# Designing a minibinder for a putative quinol monooxygenase

The target is a putative quinol monooxygenase from an unclassified Mesorhizobium, possibly just one domain of it.

Target sequence: MSTRVVDSQFPQASPWGAQGYALIVKLHAVAGMENALERLLMSVVEPTRAEPGCVFYQLNRDIVNPGIFHFYEVYKNRDAFLAHLATPYIRTLLIALQPYLAMDNEMVFLSPCGAMHA

Starting binder sequence: DITLEEALAVLKAVKELAEYALKQKNPDYGKLDRALKIVRGALEAEPDLKGLFQKLVSKVEEIKALKSEKEKKKVLNEFIKIVEEVIKKVEAKI

Modelled complex:
Amino acid sequence: MSTRVVDSQFPQASPWGAQGYALIVKLHAVAGMENALERLLMSVVEPTRAEPGCVFYQLNRDIVNPGIFHFYEVYKNRDAFLAHLATPYIRTLLIALQPYLAMDNEMVFLSPCGAMHA
Amino acid sequence: DITLEEALAVLKAVKELAEYALKQKNPDYGKLDRALKIVRGALEAEPDLKGLFQKLVSKVEEIKALKSEKEKKKVLNEFIKIVEEVIKKVEAKI
């Protein structure tokens, strides 16, 4: 369904913090496609970590429900997150992952409290 | 509308979904149909791929109309062969 990402769907940075722009993304694999989804998601980890605006980027597999994956992501600011989304590898990922998903991804956008890890 | 490189990534996923379906007792064949919709625009825009894409859609429709899983799996094998041919042709274009 959502094969393109548009700027207006992402919240503005919090006015009370200058600590970064963070999010948790929850992904649900179609039954039987868990390892294939993992391989696809892992393919963007190193390129993302190399982005100048990426502070933290970690893929995790849910221990209790191994068909569920969680990305924990922190960017220096909202513009860095948007730059991440504009990269060719993320554009490709957002399209290629669709057949592997059992439902739409869930996102929670966060302002880190207090001092940022650098 | 997606690029041929993006379509290739989805086609590889379609092949994996179909191969997994061969192993399942009661597969959800609707996943193949939904994945094909993602690549339709890119493939129909290529004269040498349009007919093959329409065969893929036709094979999924045939599978959904059949009653026997054994017969569905025979058509699914034909579907996989066509997906492989489309993958090769897309790879040659990029």

All structures here are computed, and every effect on binding reflects a calculated interface score rather than an experiment.

## Along the binder's first helix

The first candidate carries p.Glu6Arg. In helix 1 of the binder, Glu6 rests against target Arg91, Thr92 and Ile95 and forms a salt bridge with Arg91. The result is a predicted loss. Arginine keeps the packing and hydrogen-bonds to Thr92, but places its positive charge beside Arg91, probably turning attraction into repulsion. The starting sequence remains the best design so far, and each candidate builds on it until one surpasses it.

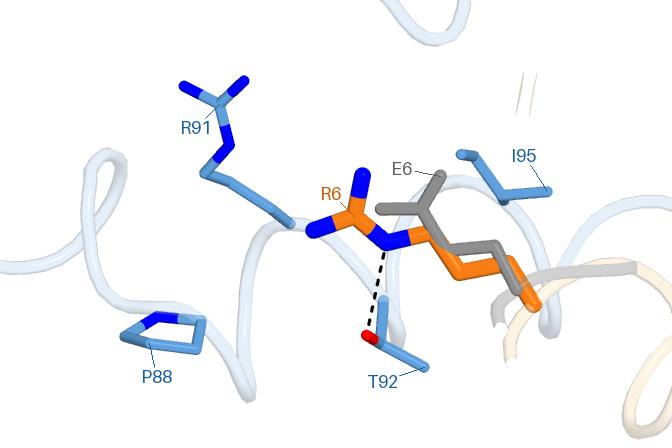
The change p.Glu6Arg near target Arg91, Thr92 and Ile95, with the old side chain gray, the new one orange and target residues blue. Each close-up shows one of several predicted models, with close polar atoms joined by dashes; the description keeps to bonds found in a majority of the models.

In p.Ala13Leu/p.Leu17Phe, two helix 1 residues grow. Binder Ala13 lies against target Pro99 and Tyr100, and binder Leu17 against target Met33 and Pro99. This candidate is a far poorer predicted binder and cannot be placed reliably on the target. Crowding around Pro99 is plausible, though either change could be responsible.

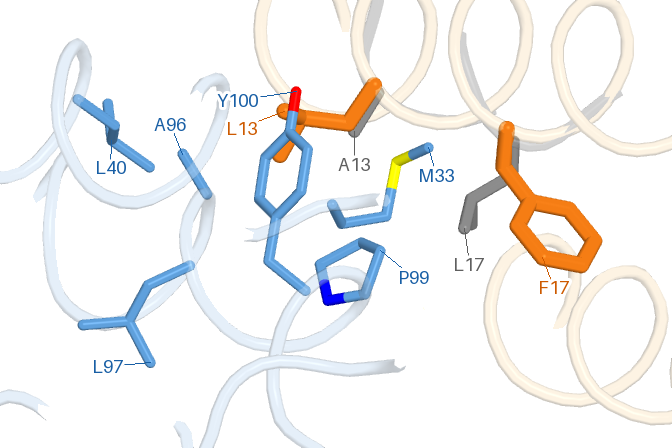
The changes p.Ala13Leu/p.Leu17Phe laid onto the earlier design's pose, near target Met33, Pro99 and Tyr100.

Binder Glu16, which forms a salt bridge with target Arg39 and a hydrogen bond with target Tyr100, is replaced in p.Glu16Leu. Predicted binding is essentially unchanged, and the change is not kept. Leucine gives up both polar interactions and leans on target Met33. Hydrophobic contact may compensate, or the polar pairs may be worth little in competition with water.

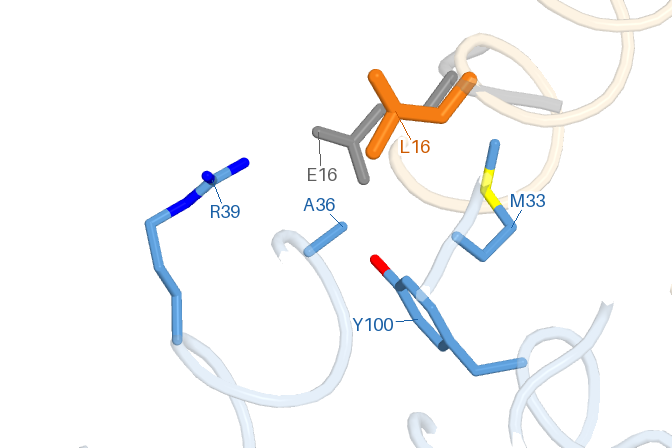
The change p.Glu16Leu near target Met33, Arg39 and Tyr100.

Next comes p.Glu6Tyr/p.Ala13Ile, altering the binder's partner for target Arg91 and its alanine beside target Pro99 and Tyr100. A large predicted loss follows, with no dependable binding geometry. Both candidates that enlarge Ala13 behave this way, suggesting limited room there, although neither tests that position alone.

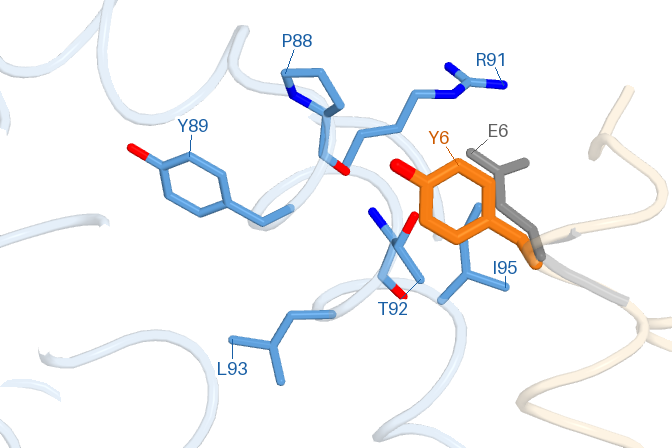
The change p.Glu6Tyr near target Arg91, Thr92 and Ile95, with the variant laid onto the earlier design's pose.

With p.Glu6Asp/p.Leu17Lys, the acid facing target Arg91 shortens, and the leucine touching target Met33 and Pro99 becomes charged. The pair is predicted to impair binding severely, and the model finds no convincing arrangement. Burying lysine between nonpolar residues is likely costly, and aspartate may also reach Arg91 less easily.

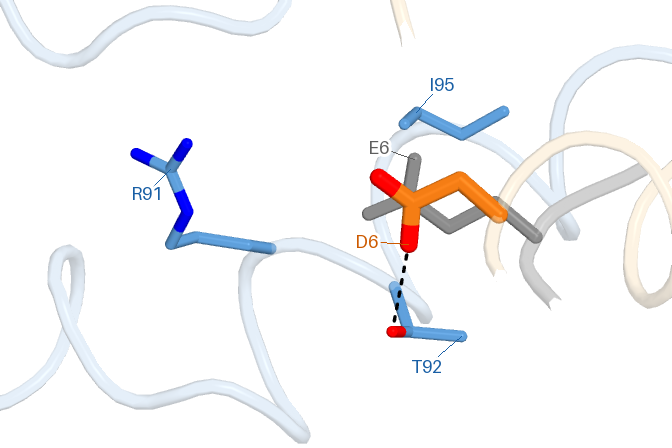
The change p.Glu6Asp near target Arg91, Thr92 and Ile95.

## The target's 30–33 loop and the binder's second helix

The candidate p.Glu16Ser/p.Tyr20Gln replaces the glutamate that engages target Arg39 and Tyr100, along with a helix 1 tyrosine covering target Ala31, Gly32 and Met33. It is predicted to bind more weakly. Binder Ser16 touches only Met33, while Gln20 retains Gly32 and Met33 but misses Ala31. Since leucine is tolerated at position 16, the missing ring is a reasonable suspect.

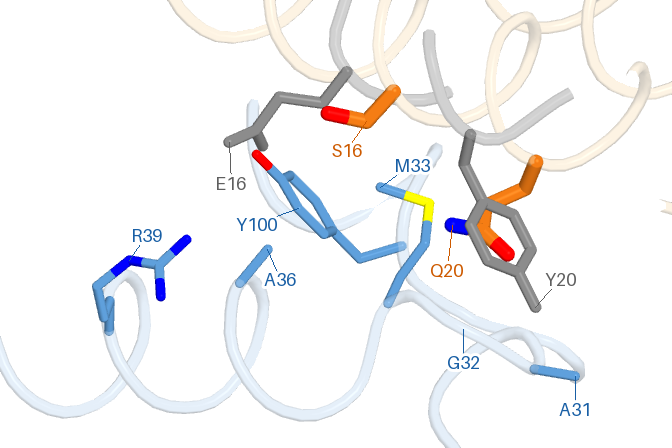
The changes p.Glu16Ser/p.Tyr20Gln near target Ala31, Gly32, Met33, Arg39 and Tyr100.

A single change, p.Tyr20Arg, replaces the same ring over target Ala31, Gly32 and Met33. This candidate is inferior by the score. Arginine touches Met33 and Gly32 and hydrogen-bonds to the Gly32 backbone, while binder Glu16 gains contact with Met33. Ala31 is again uncovered, suggesting that a broad, flat surface suits this loop better than a flexible polar chain.

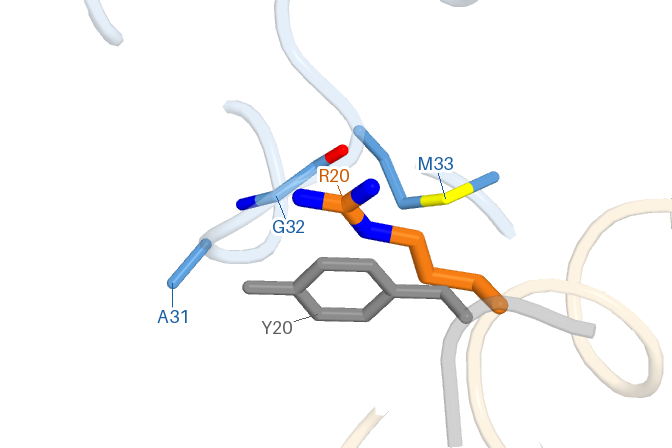
The change p.Tyr20Arg near target Ala31, Gly32 and Met33.

On the binder's helix 2, p.Ile38Phe replaces a side chain that sits against target Gln98 and Pro99. The change is predicted to impair binding. Phenylalanine reaches Gln98 but not Pro99, so the larger, rigid ring apparently fits less well than branched isoleucine.

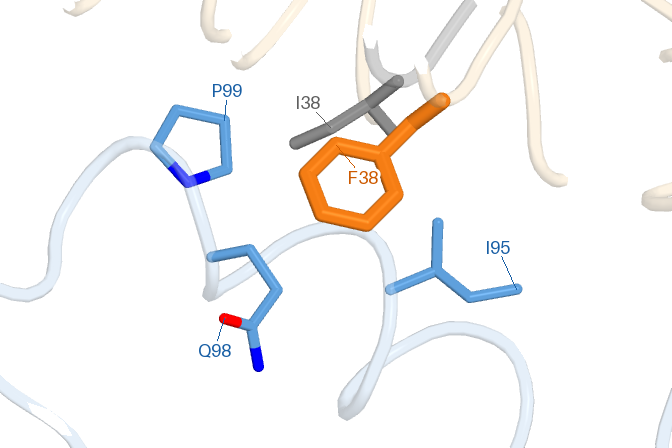
The change p.Ile38Phe near target Gln98 and Pro99.

In p.Glu6Asn/p.Lys31Gly, the salt-bridge partner of target Arg91 changes together with a helix 2 lysine that touches target Val30. The predicted loss is large. Binder Asn6 hydrogen-bonds to target Thr92 and meets Ile95, Gly31 makes no lasting contact, and binder Ile38 loses target Pro99. Glycine may loosen helix 2, but its effect cannot be separated from that of asparagine.

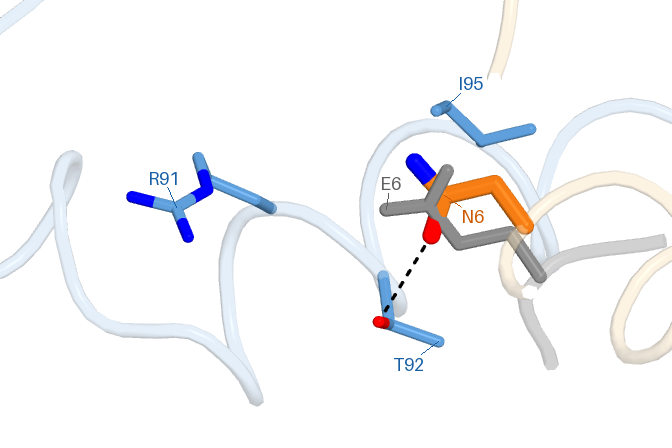
The change p.Glu6Asn near target Arg91, Thr92 and Ile95.

Both residues altered in p.Leu17Asn/p.Ile38Leu touch target Pro99, with binder Leu17 also meeting Met33 and binder Ile38 meeting Gln98. The candidate is predicted to bind much more weakly, and its placement is uncertain. Asparagine probably suits the nonpolar patch poorly, while leucine's different branching may add to the cost.

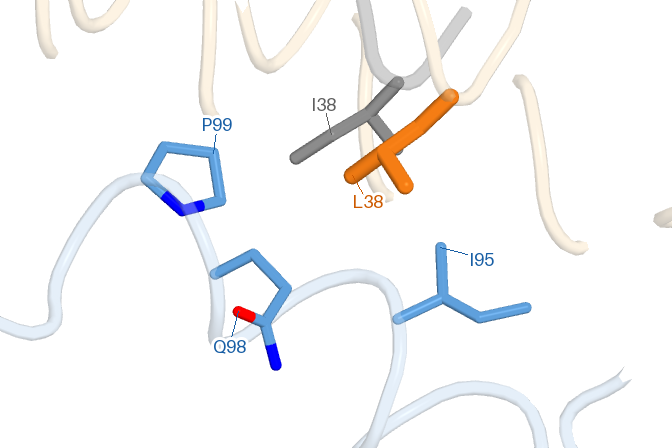
The change p.Ile38Leu near target Gln98 and Pro99.

## The binder's amino terminus and positions 16 to 20

The pair p.Ile2Leu/p.Glu16Pro alters a binder loop residue resting on target Ile95 and the glutamate bonded to target Arg39 and Tyr100. It is far inferior by the score and yields no trustworthy complex. Proline lacks the backbone NH that a helix needs for hydrogen bonding and may distort helix 1, though the leucine could also contribute.

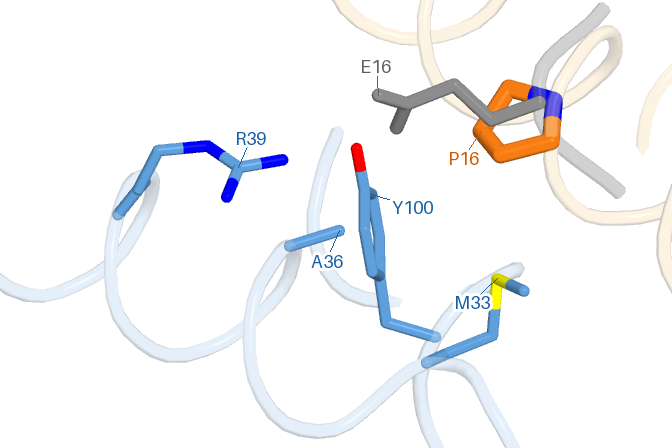
The change p.Glu16Pro near target Met33, Arg39 and Tyr100.

Binder Asp1 makes a backbone hydrogen bond with target Arg4, and binder Leu17 spans target Met33 and Pro99. Changing both, in p.Asp1Tyr/p.Leu17His, gives a much poorer predicted binder with no well-defined position on the target. A backbone bond need not depend on the side chain, so the polar ring at position 17 seems the likelier cause.

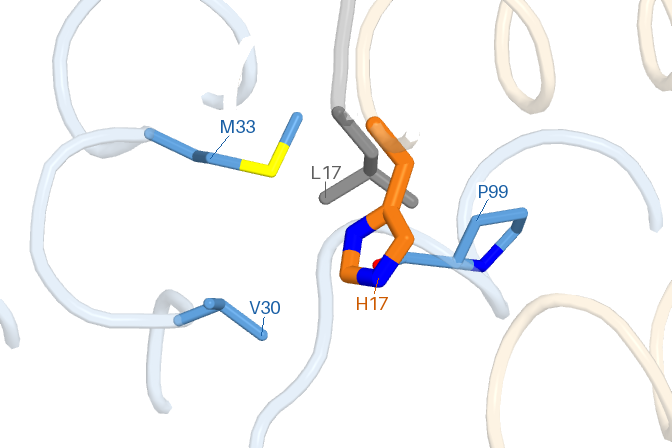
The change p.Leu17His near target Met33 and Pro99.

The change p.Tyr20Phe removes only the hydroxyl from the ring covering target Ala31, Gly32 and Met33. Predicted binding holds about level, and tyrosine stays in the best design so far. Phenylalanine preserves the same contacts. Together with the arginine and glutamine results, this suggests that the ring matters and the hydroxyl contributes little.

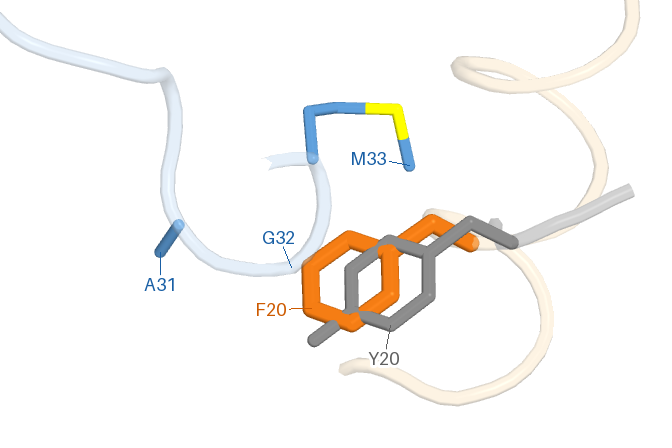
The change p.Tyr20Phe near target Ala31, Gly32 and Met33.

In p.Leu17Met/p.Ala35Lys, the leucine against target Met33 and Pro99 changes along with a helix 2 alanine that also touches Pro99. A steep predicted loss results, and the docking becomes unreliable. Methionine is a fairly conservative replacement, so a long, charged lysine crowding Pro99 may be the greater problem.

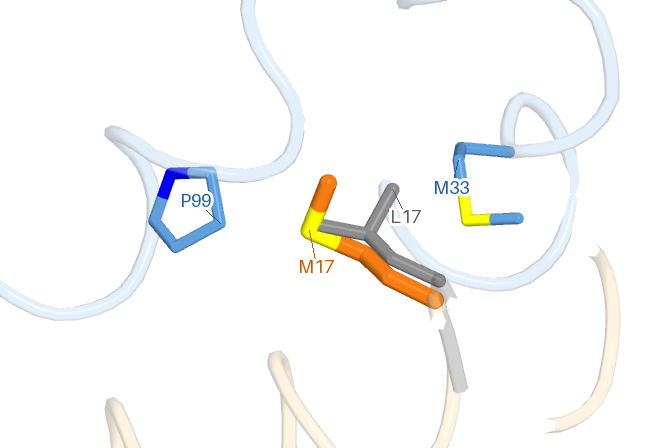
The change p.Leu17Met near target Met33 and Pro99.

The neighbors in p.Glu16Pro/p.Leu17Ile originally contact target Arg39 and Tyr100, and target Met33 and Pro99, respectively. This candidate is predicted to bind more weakly. Binder Pro16 only grazes Met33, Ile17 keeps both of leucine's partners, and binder Ile38 slips off Pro99. Helix strain may explain the loss, but a complex is still modelled, so proline alone probably does not account for the much larger setback with p.Ile2Leu/p.Glu16Pro.

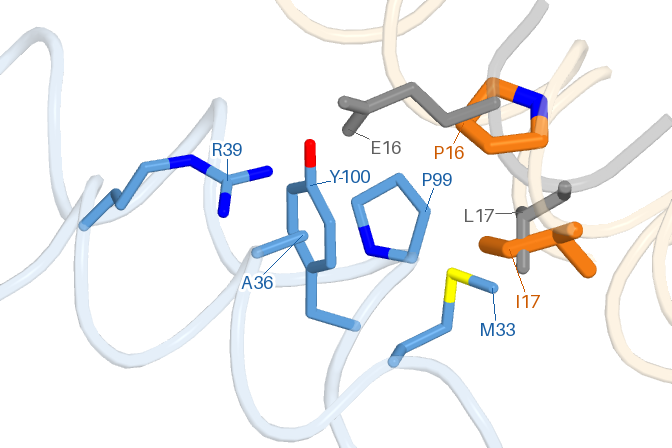
The changes p.Glu16Pro/p.Leu17Ile near target Met33, Arg39, Pro99 and Tyr100.

## The flanks at target Val30 and Ile95

The candidate p.Asp28Tyr/p.Lys31Gln changes a binder loop residue with no persistent target contact and the lysine beside target Val30. It is predicted to impair binding greatly. Binder Tyr28 also stays clear of the target, while Gln31 keeps Val30 and adds a hydrogen bond to the backbone of target Leu101. These contacts do not explain the loss.

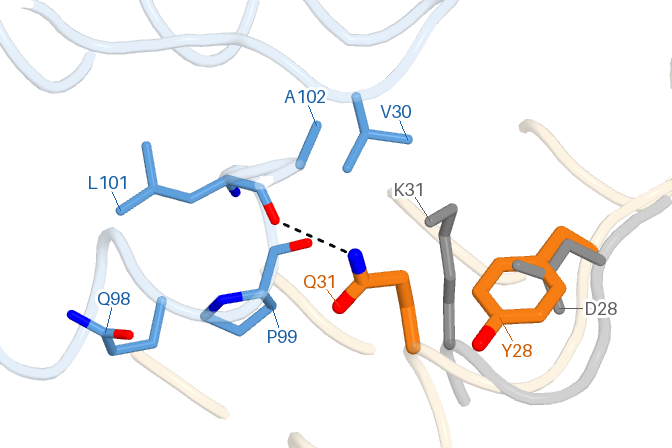
The changes p.Asp28Tyr/p.Lys31Gln near target Val30 and Leu101.

In p.Glu6Gln/p.Ala9Phe, the glutamate paired with target Arg91 loses its charge, and a helix 1 alanine that only brushes target Thr92 and Ala96 becomes aromatic. The outcome is a predicted gain, making this the best design so far. Binder Gln6 keeps Thr92 and Ile95 without the salt bridge, and Phe9 settles against Thr92 and Ala96. The ring may fill underused space, although neither change is tested alone.

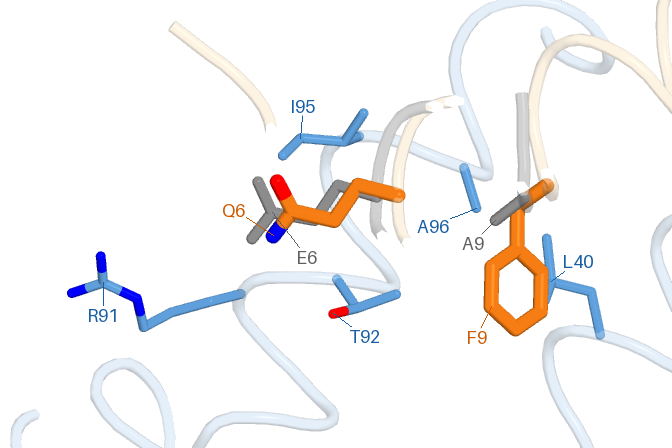
The changes p.Glu6Gln/p.Ala9Phe near target Arg91, Thr92, Ile95 and Ala96.

On that background, p.Lys31His replaces the lysine touching target Val30. The candidate is predicted to bind more tightly and becomes the best design so far. Histidine retains Val30, and binder Val10 gains contact with target Pro99. A compact, mostly uncharged ring may sit better against valine and let the binder settle a little differently.

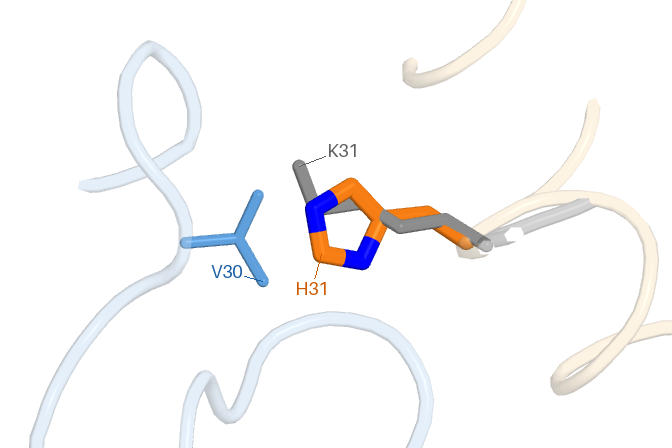
The change p.Lys31His beside target Val30.

The change p.Ile2Val then shortens the binder loop residue resting on target Ile95. There is no appreciable predicted gain or loss, so isoleucine is retained. Valine still reaches Ile95, suggesting that the extra carbon adds little.

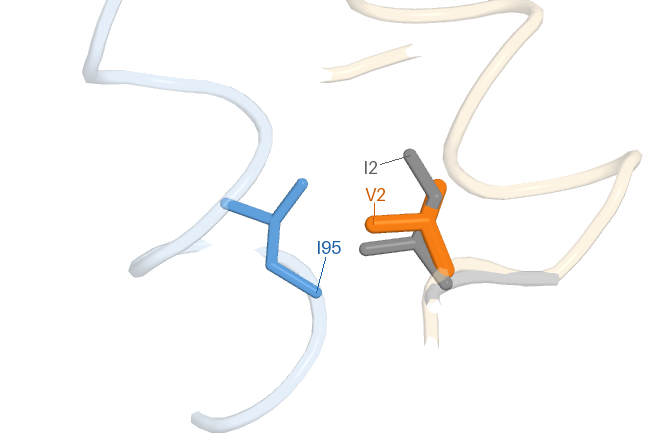
The change p.Ile2Val beside target Ile95.

## What this target wants from a binder

The best design overall carries p.Glu6Gln/p.Ala9Phe/p.Lys31His. It is a far better predicted binder than the starting design, and its interface is modelled with confidence.

Final binder sequence: DITLEQALFVLKAVKELAEYALKQKNPDYGHLDRALKIVRGALEAEPDLKGLFQKLVSKVEEIKALKSEKEKKKVLNEFIKIVEEVIKKVEAKI

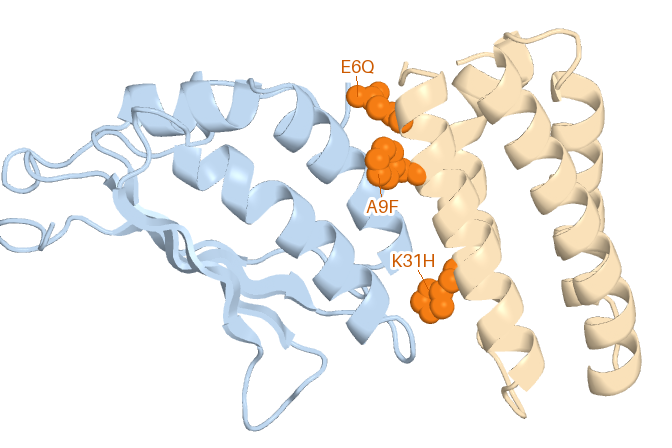
The final complex, with the target pale blue, the binder pale orange and side chains that differ from the start shown as orange spheres.

The predictions favor a closely fitted, mostly nonpolar surface around target Pro99, supplied by binder Val10, Ala13, Leu17, Ala35 and Ile38. They favor keeping positions 13 and 35 small and position 17 aliphatic, although that evidence comes entirely from paired changes. At position 38, isoleucine is preferred to phenylalanine.

Around this center, the predictions favor rings: tyrosine or phenylalanine at binder position 20 over target Ala31 to Met33, histidine at 31 against target Val30, and phenylalanine at 9, together with glutamine at 6, along target Thr92, Ile95 and Ala96. Binder position 2 accepts isoleucine or valine against target Ile95, and position 16 accepts glutamate or leucine. Neither starting salt bridge appears essential, and the final model shows binder Glu16 only hydrogen-bonding to target Tyr100.

The predictions argue against positive charge facing target Arg91 and flexible polar chains at binder position 20. More tentatively, they disfavor added bulk or charge beside target Pro99, and proline or glycine within the binder's contacting helices.